# Mutating a minibinder against a plant PUB domain

The target was a PUB domain-containing protein from Pentapetalae, a large group of flowering plants, and the sequence may cover just one domain. The binding site spanned several helices, a short loop and the C-terminal tail.

Target sequence: MERERGFTDDDAKVKRAFQTLLTYVGNVVRNPAEEKFRKIRLSNQSFHERVGALQGGIEFLELCGFEKIEGGEFLLIPRDKVDMAVLNSAGAELDSAIKNPFFGVL

Starting binder, 67 residues: MKIKKKLRYFARFLKFAPKVEKIVKKYKNKNKYELIRFLVDFGIKQGLSDEEIKFLLEQVEKILKKQ

Predicted structure:
């Protein structure tokens, strides 16, 4: 099988970003009381490479309720600000985007 | 509530973000009108609505202001 160069790399990065975002959102949905799932270190290399370096990735998490704290070292959803309706909506949009064969085409 | 719509628009933008950033970098010292025309045509080809294309252009303006 032959693969398209360049475009395949960008598509893979985007898909990995969506999978990573879905993991973060899903972890909070499944365990909203657990701070470790509601807190993300922005300087983590894996997070940066998969989400932080992508324009809009951190902003998407902020729409989910994550807030920058400790001078921008972490994102955190405070326990009392967990909004399950927003998180479920975000998860649905991410899941649909990952599985939709017409994603980005229509 | 409008947050679901914003989440959808952002998810669609994130799909194109690597391509959009490359395009913006290529045009940073060139004709901004041609950049906007290219992005509108790109959005139409991707099936984006007028609102989604407006959202795409707003994100590009943010990228340009960071420079």
């Amino acid at each position: 099988m032959e693969r398209e160069r360049g475009f395949t790399d960008d598509d893979a990065k985007v898909k990995r970003a969506f999978q990573t975002l879905l993991t973060y959102v899903g972890n909070v949905v499944r365990n909203p009381a657990e701070e470790k799932f509601r807190k993300i270190r922005l300087s983590n290399q894996s997070f940066h490479e998969r989400v932080g370096a992508l324009q809009g990735g951190i902003e998407f998490l902020e729409l989910c309720g994550f807030e920058k704290i400790e001078g921008g070292e972490f994102l955190l959803i405070p326990r009392d600000k967990v909004d399950m309706a927003v998180l479920n909506s975000a998860g649905a949009e991410l899941d649909s985007a990952i599985k939709n064969p017409f994603f980005g085409v229509l | 509530m409008k947050i679901k719509k914003k989440l959808r628009y952002f998810a669609r933008f994130l799909k194109f973000a690597p391509k959009v950033e490359k395009i913006v970098k290529k045009y940073k010292n060139k004709n901004k009108y041609e950049l906007i025309r290219f992005l509108v045509d790109f959005g139409i080809k991707q099936g984006l609505s007028d609102e989604e294309i407006k959202f795409l252009l707003e994100q590009v303006e943010k990228i340009l202001k960071k420079q």

The binder lay against the site mainly through its first helix. A script chose the mutations, applying each set to the best design so far, the template. All structures and effects were computed, and none was confirmed by experiment.

## I3M + K6D

Binder Ile3 rested against target Leu63 and Val86, and Lys6 against Leu63. The model said this pair likely diminished binding. It could not place the variant reliably. Aspartate lacks lysine's long carbon stem and may have covered Leu63 poorly, though neither mutation was tested alone.

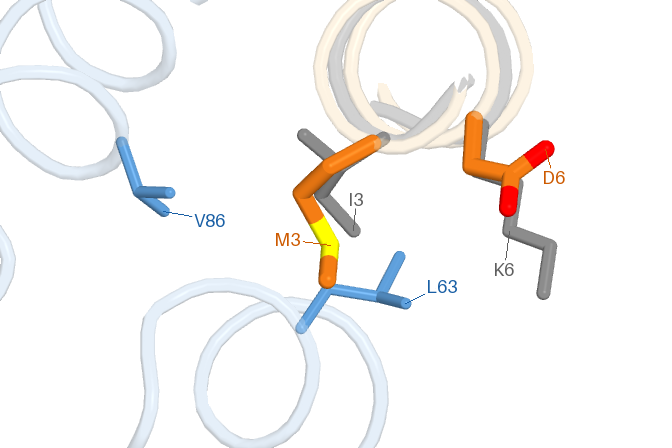
I3M + K6D near target Leu63 and Val86, with old side chains gray, new ones orange and target residues blue. Throughout, dashed lines are the polar contacts of just the one model drawn; some don't hold up in repeat predictions, and the text doesn't count them.

## L7Y + F13T

Binder Leu7 sat among target Phe60, Leu63, Ser89 and Ala90, while Phe13 touched target Gln55. These mutations were expected to lower affinity sharply. No dependable pose emerged. Tyrosine may have been too bulky for that hollow, or threonine too short to reach Gln55.

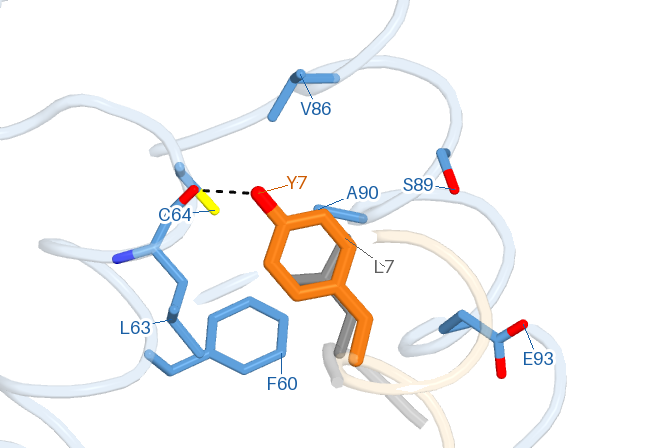
L7Y among target Phe60, Leu63, Ser89 and Ala90.

## L7V + A11E + A17L

Besides Leu7, this variant changed binder Ala11, which grazed target Phe18 and Phe60, and Ala17, which met target Leu54 and Gln55. The complex was predicted to form far less readily. Its geometry was uncertain, but putting a charged glutamate beside two aromatic rings was one plausible cost.

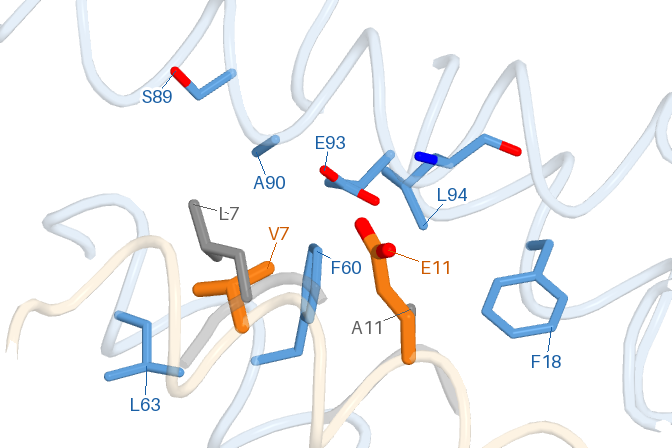
L7V + A11E, laid onto the template's pose, near target Phe18, Phe60 and Leu63.

## K4M + K15P

Binder Lys4 only brushed target Ser89 and Glu93, and Lys15 leaned on target Phe103. According to the model, the pair likely enhanced binding, and it became the template. Met4 settled against target Val86 and Ser89, and Pro15 against target Val14 and Phe18. Both replaced a charge with a nonpolar side chain, which probably suited these largely greasy patches.

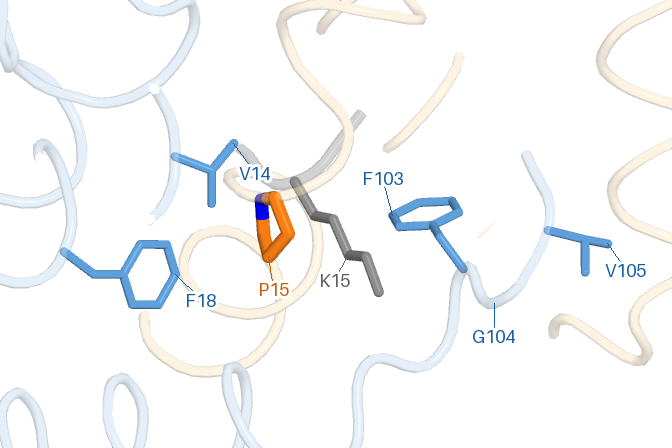
K15P with target Val14, Phe18 and Phe103.

## R8G + E52Y

Binder Arg8 formed a salt bridge with target Glu93, whereas Glu52 had no lasting contact. The mutations were expected to raise affinity, and both were carried forward. Gly8 hardly reached Glu93, and Tyr52 found no consistent partner. The contacts did not explain the gain, but the salt bridge was evidently dispensable.

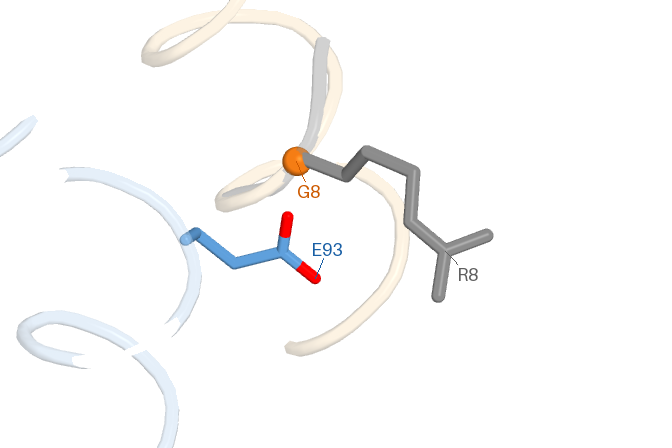
R8G beside target Glu93.

## F13L + L14R + K19L

Binder Phe13 touched target Gln55, Leu14 nestled against target Phe18, Leu54 and Gly56, and Lys19 skimmed target Asp10 and the tail. The modelled complex formed much less readily. No pose was trustworthy. Arg14 was the leading suspect, since burying a charge among hydrophobic residues is costly.

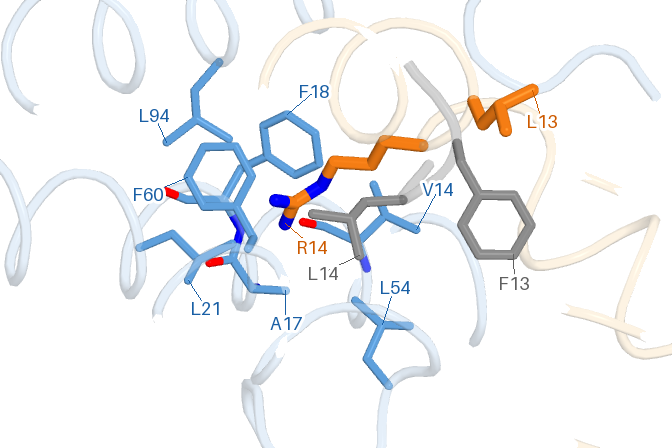
L14R + F13L, laid onto the template's pose, near target Phe18, Leu54 and Phe60.

## P18N + F42Q

Binder Pro18 lay against target Asp10, Val14 and Leu54, and Phe42 against target Leu106. The prediction was that binding likely weakened greatly. Asn18 kept only a faint contact with Asp10, while Gln42 still reached Leu106. Binder Leu14 also lost target Leu54. Replacing nonpolar rings with polar amides may have loosened the hydrophobic packing.

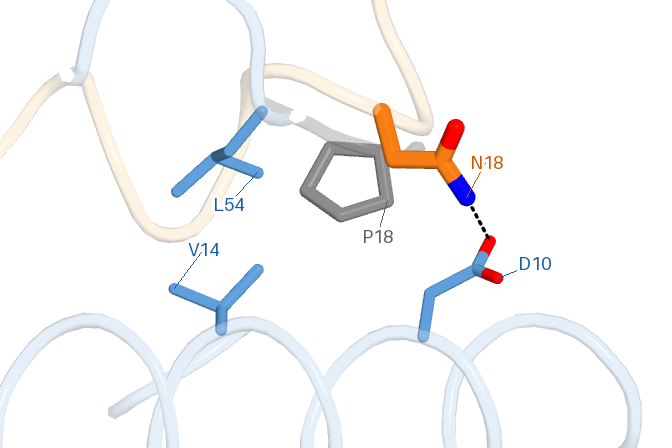
P18N with target Asp10, Val14 and Leu54.

## L7I + L14Q

Binder Leu7 contacted target Phe60, Leu63 and Ala90, and Leu14 occupied the pocket by target Phe18, Leu54 and Gly56. This combination was expected to reduce affinity substantially. The model could not settle on a pose. Isoleucine preserves leucine's greasy character, so polar Gln14 seemed the likelier cause.

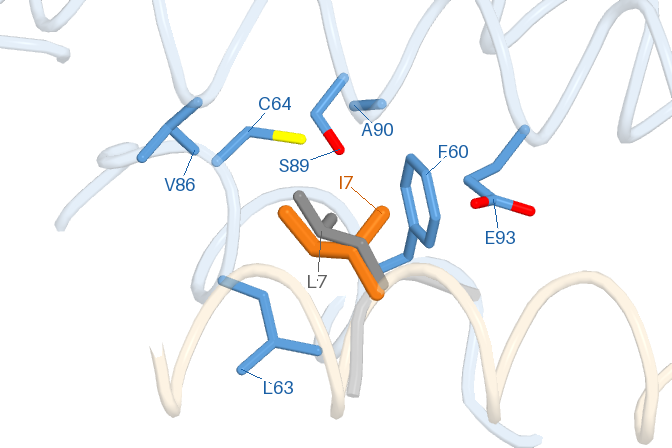
L7I near target Phe60, Leu63 and Ala90.

## L7I + F10M

Leu7 was replaced again, this time with binder Phe10, which covered target Gly56, Glu59, Phe60 and Leu63. The complex was predicted to form more readily, making this the new template. Ile7 kept its partners and added target Glu93, Met10 kept those of phenylalanine, and binder Gln59 gained a hydrogen bond to target Glu59. Flexible methionine may have fitted more comfortably. Isoleucine's acceptability here also pointed to L14Q as the previous variant's problem.

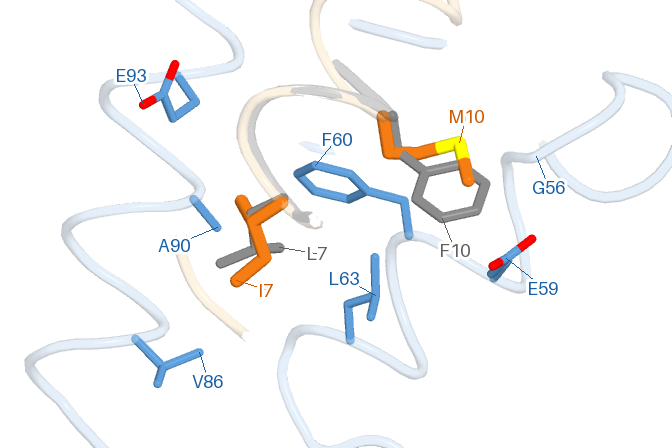
L7I + F10M against target Gly56, Glu59, Phe60, Leu63 and Ala90.

## G8K + L14M

Binder Gly8 scarcely met target Glu93, and Leu14 touched target Phe18, Leu54, Gly56 and Phe60. From what the model said, the pair likely had no real effect on binding, so the template stayed. Lys8 lay against Glu93, and Met14 reached further, to target Leu21. Contacts lost elsewhere, including binder Phe16 with target Phe103, may have offset these additions.

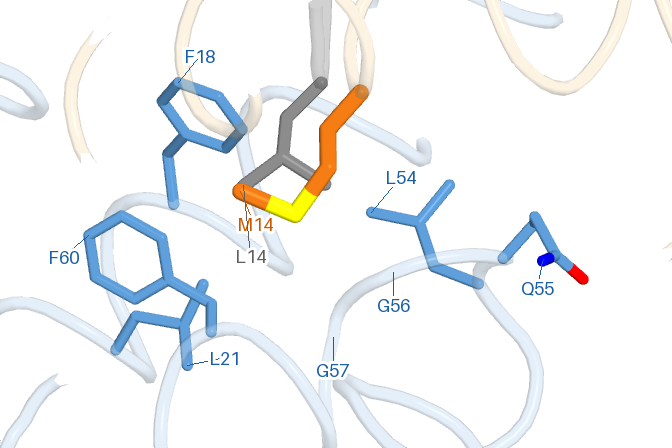
L14M among target Phe18, Leu21, Leu54 and Phe60.

## F16N + K19N

Both positions faced the target's tail: binder Phe16 lay on Pro101, Phe102 and Phe103, and Lys19 on Leu106. The two asparagines were expected to cut affinity steeply. The binder's placement became unreliable, perhaps because such short polar side chains offered the hydrophobic tail little surface.

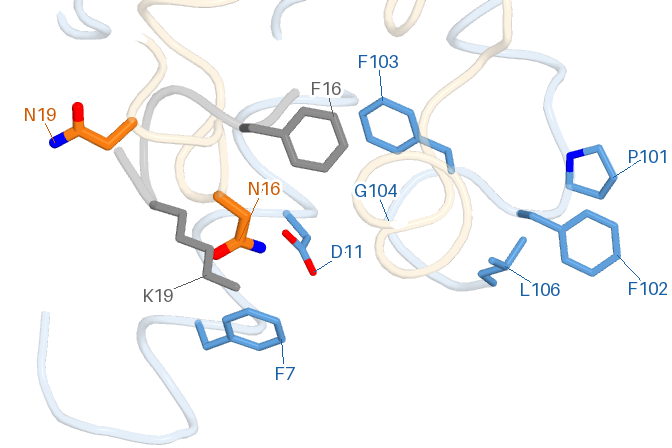
F16N + K19N near target Pro101, Phe102, Phe103 and Leu106.

## F16H + Q46N

This variant changed Phe16, on the same stretch of tail, and binder Gln46, which grazed target Gly104 and Val105. The complex was predicted to form far less readily. With no credible pose, the cause remained open. Histidine is less hydrophobic than phenylalanine, and asparagine has less reach than glutamine.

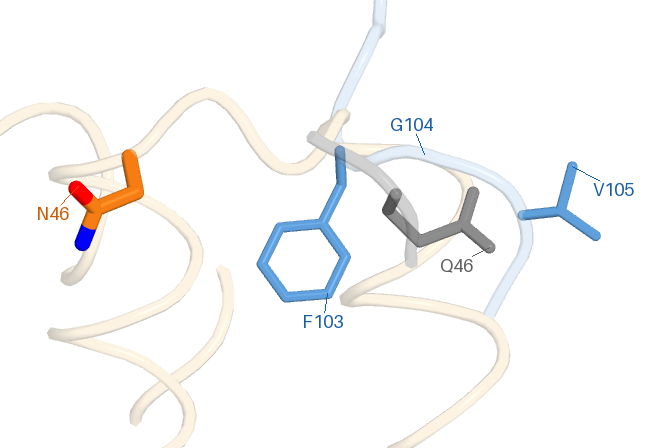
Q46N, laid onto the template's pose, near target Phe103, Gly104 and Val105.

## L14I + E21D

Binder Leu14 filled the pocket at target Phe18 and Phe60, while Glu21 lightly touched target Gln55. The model indicated that binding likely fell a long way. Ile14 kept the same partners, but Asp21 lost Gln55, and binder Gln59 lost its hydrogen bonds to target Gln55 and Glu59. Isoleucine branches close to the backbone and may have shifted the helix, though the shorter Asp21 could also have contributed.

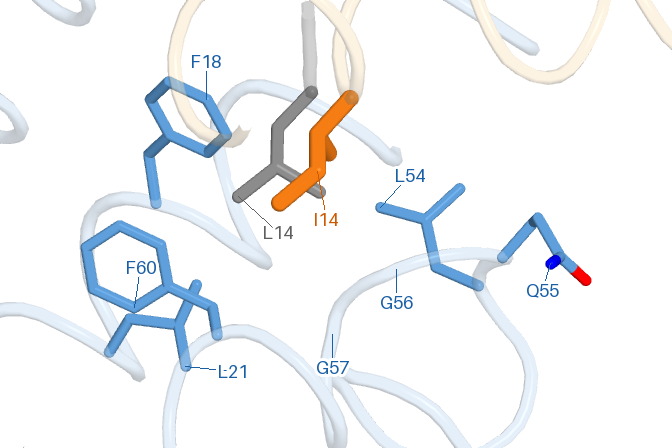
L14I among target Phe18, Leu54, Gly56 and Phe60.

## P15M + K22V + K66P

Binder Pro15 touched target Val14 and Phe18, Lys22 made a salt bridge with target Asp10, and Lys66 hydrogen-bonded to target Gln55. The trio was expected to lower affinity. Met15 kept Phe18 and traded Val14 for target Ala97 and Phe103, but both lysine interactions vanished. Losing those polar links probably outweighed any new packing.

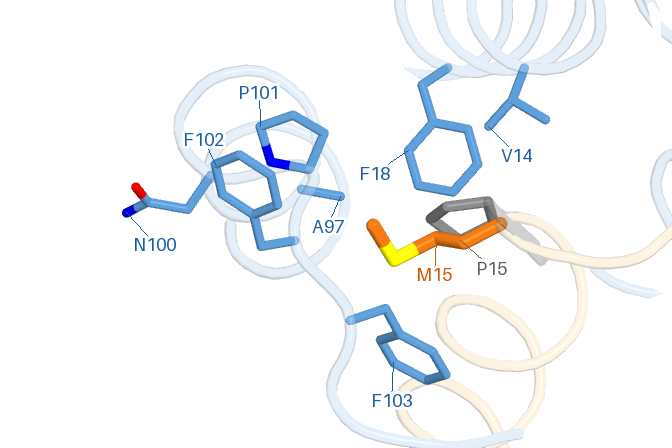
P15M near target Val14, Phe18, Ala97 and Phe103.

## K19R + Y52E

Binder Lys19 rested on target Leu106, and in this template Tyr52 reached target Phe103. The modelled complex formed less readily. Arg19 held Leu106 and added target Phe7, while Glu52 made no stable contact. The lost aromatic pairing may have been responsible, which would fit the earlier gain that included E52Y.

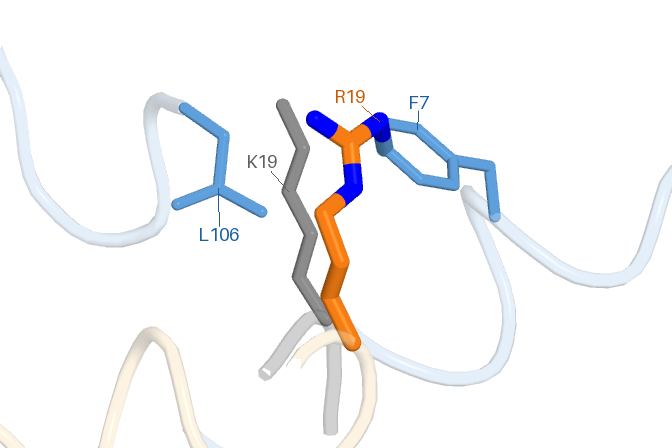
K19R with target Phe7 and Leu106.

## M10F + Q46R

Binder Met10 covered target Gly56, Glu59, Phe60 and Leu63, and Gln46 skimmed target Gly104 and Val105. By the model's account, these mutations likely diminished binding severely. Phe10 kept the same partners and Arg46 met target Leu106, but binder Phe16 slid from target Phe103 to Val105. Earlier templates had tolerated Phe10, so arginine disturbing the tail was a plausible contributor.

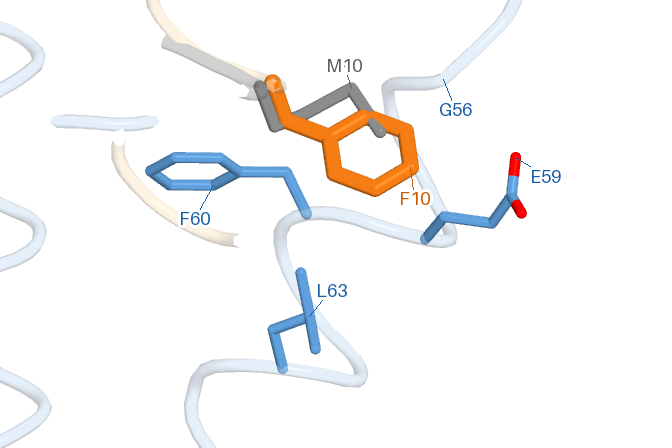
M10F against target Gly56, Glu59, Phe60 and Leu63.

## L14V + Q46R

The same Gln46 mutation was paired with a change to Leu14, in the pocket at target Phe18, Leu54, Gly56 and Phe60. Affinity was expected to drop heavily. Val14 lost Leu54 and Phe60, suggesting it was too small. Arg46 only brushed the tail, and binder Phe16 again left target Phe103, so both mutations may have hurt.

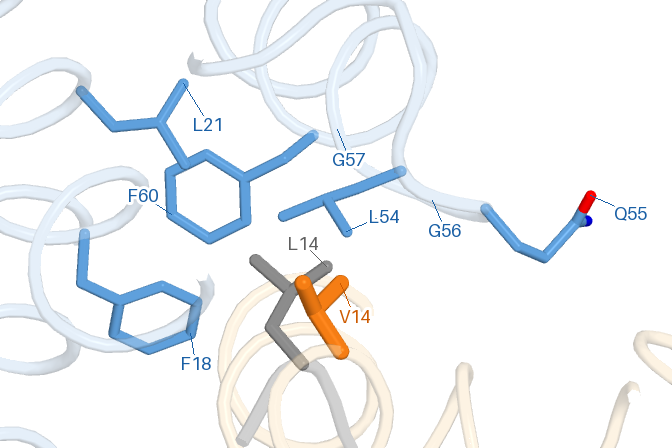
L14V near target Phe18, Leu54, Gly56 and Phe60.

## L14M + P15A + F16H

These binder neighbors spanned the pocket and the tail: Leu14 sat by target Phe18 and Phe60, Pro15 on target Val14 and Phe18, and Phe16 on target Pro101 through Phe103. The complex was predicted to form more readily, and the variant became the template.

Met14 extended to target Leu21 and Gly57, and Ala15 touched target Phe18 and Phe102. His16 hydrogen-bonded to the backbone of target Val105, as binder Arg12 did to that of Leu106. L14M and F16H had each appeared before without a gain, so the benefit probably depended on the combination. Replacing proline may have freed the helix to meet the tail differently.

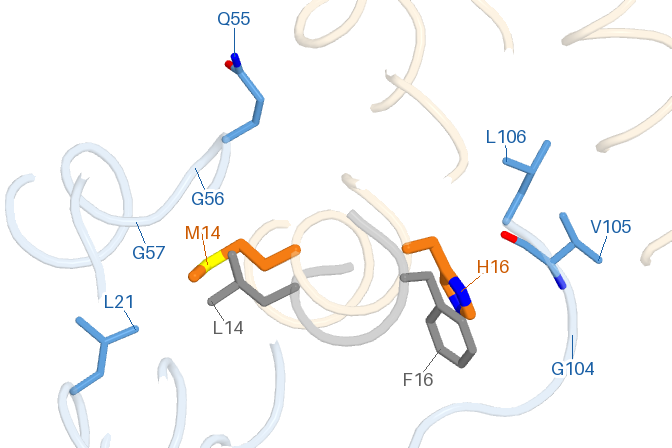
L14M + F16H with target Leu21, Gly57, Val105 and Leu106.

## K6A + F42W

Binder Lys6 lay along target Leu63, and Phe42 against target Val105 and Leu106. The model suggested that the pair likely diminished binding. Ala6 still touched Leu63, but Trp42 lost Val105, and binder Arg12 lost its hydrogen bond to Leu106. The larger ring may have displaced the tail, although K6A could have shared the blame.

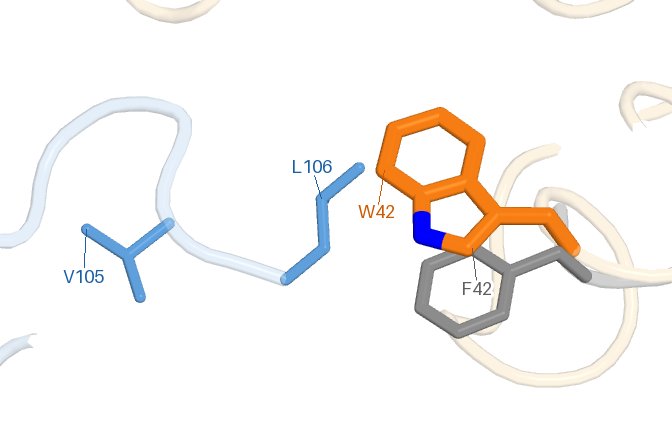
F42W beside target Val105 and Leu106.

## The best design

The best design came from the L14M + P15A + F16H variant. Relative to the start, it carried K4M + L7I + R8G + F10M + L14M + K15A + F16H + E52Y. Its interface was modelled with confidence, and its predicted binding was far better.

Final sequence: MKIMKKIGYMARFMAHAPKVEKIVKKYKNKNKYELIRFLVDFGIKQGLSDEYIKFLLEQVEKILKKQ

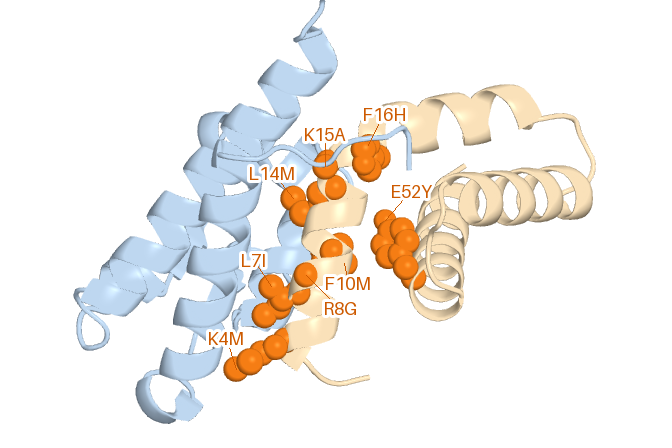
The final complex, with the target pale blue, the binder pale orange and side chains that differ from the start as orange spheres.

## What this target wants

The predictions favored a hydrophobic stripe along the binder's first helix: Met4 on target Val86, Ile7 and Met10 on target Phe60 and Leu63, and Met14 in the pocket at target Phe18, Leu21 and Leu54. Position 14 suited leucine or methionine, while every variant with a charged, polar or beta-branched residue there fared much worse. Compact nonpolar residues suited binder positions 11, 15 and 18.

At the target's tail, the model favored Phe42 for packing, with Arg12 and His16 bonding to the backbone, though histidine came out ahead only alongside Met14 and Ala15. At the rim, it favored keeping binder Lys22 on target Asp10 and Lys66 on target Gln55.

The predictions argued against tyrosine or valine at binder position 7, shortening Lys6, and replacing Phe13, Phe42 or Gln46. Because every variant combined mutations, these preferences remained inferences about the individual positions.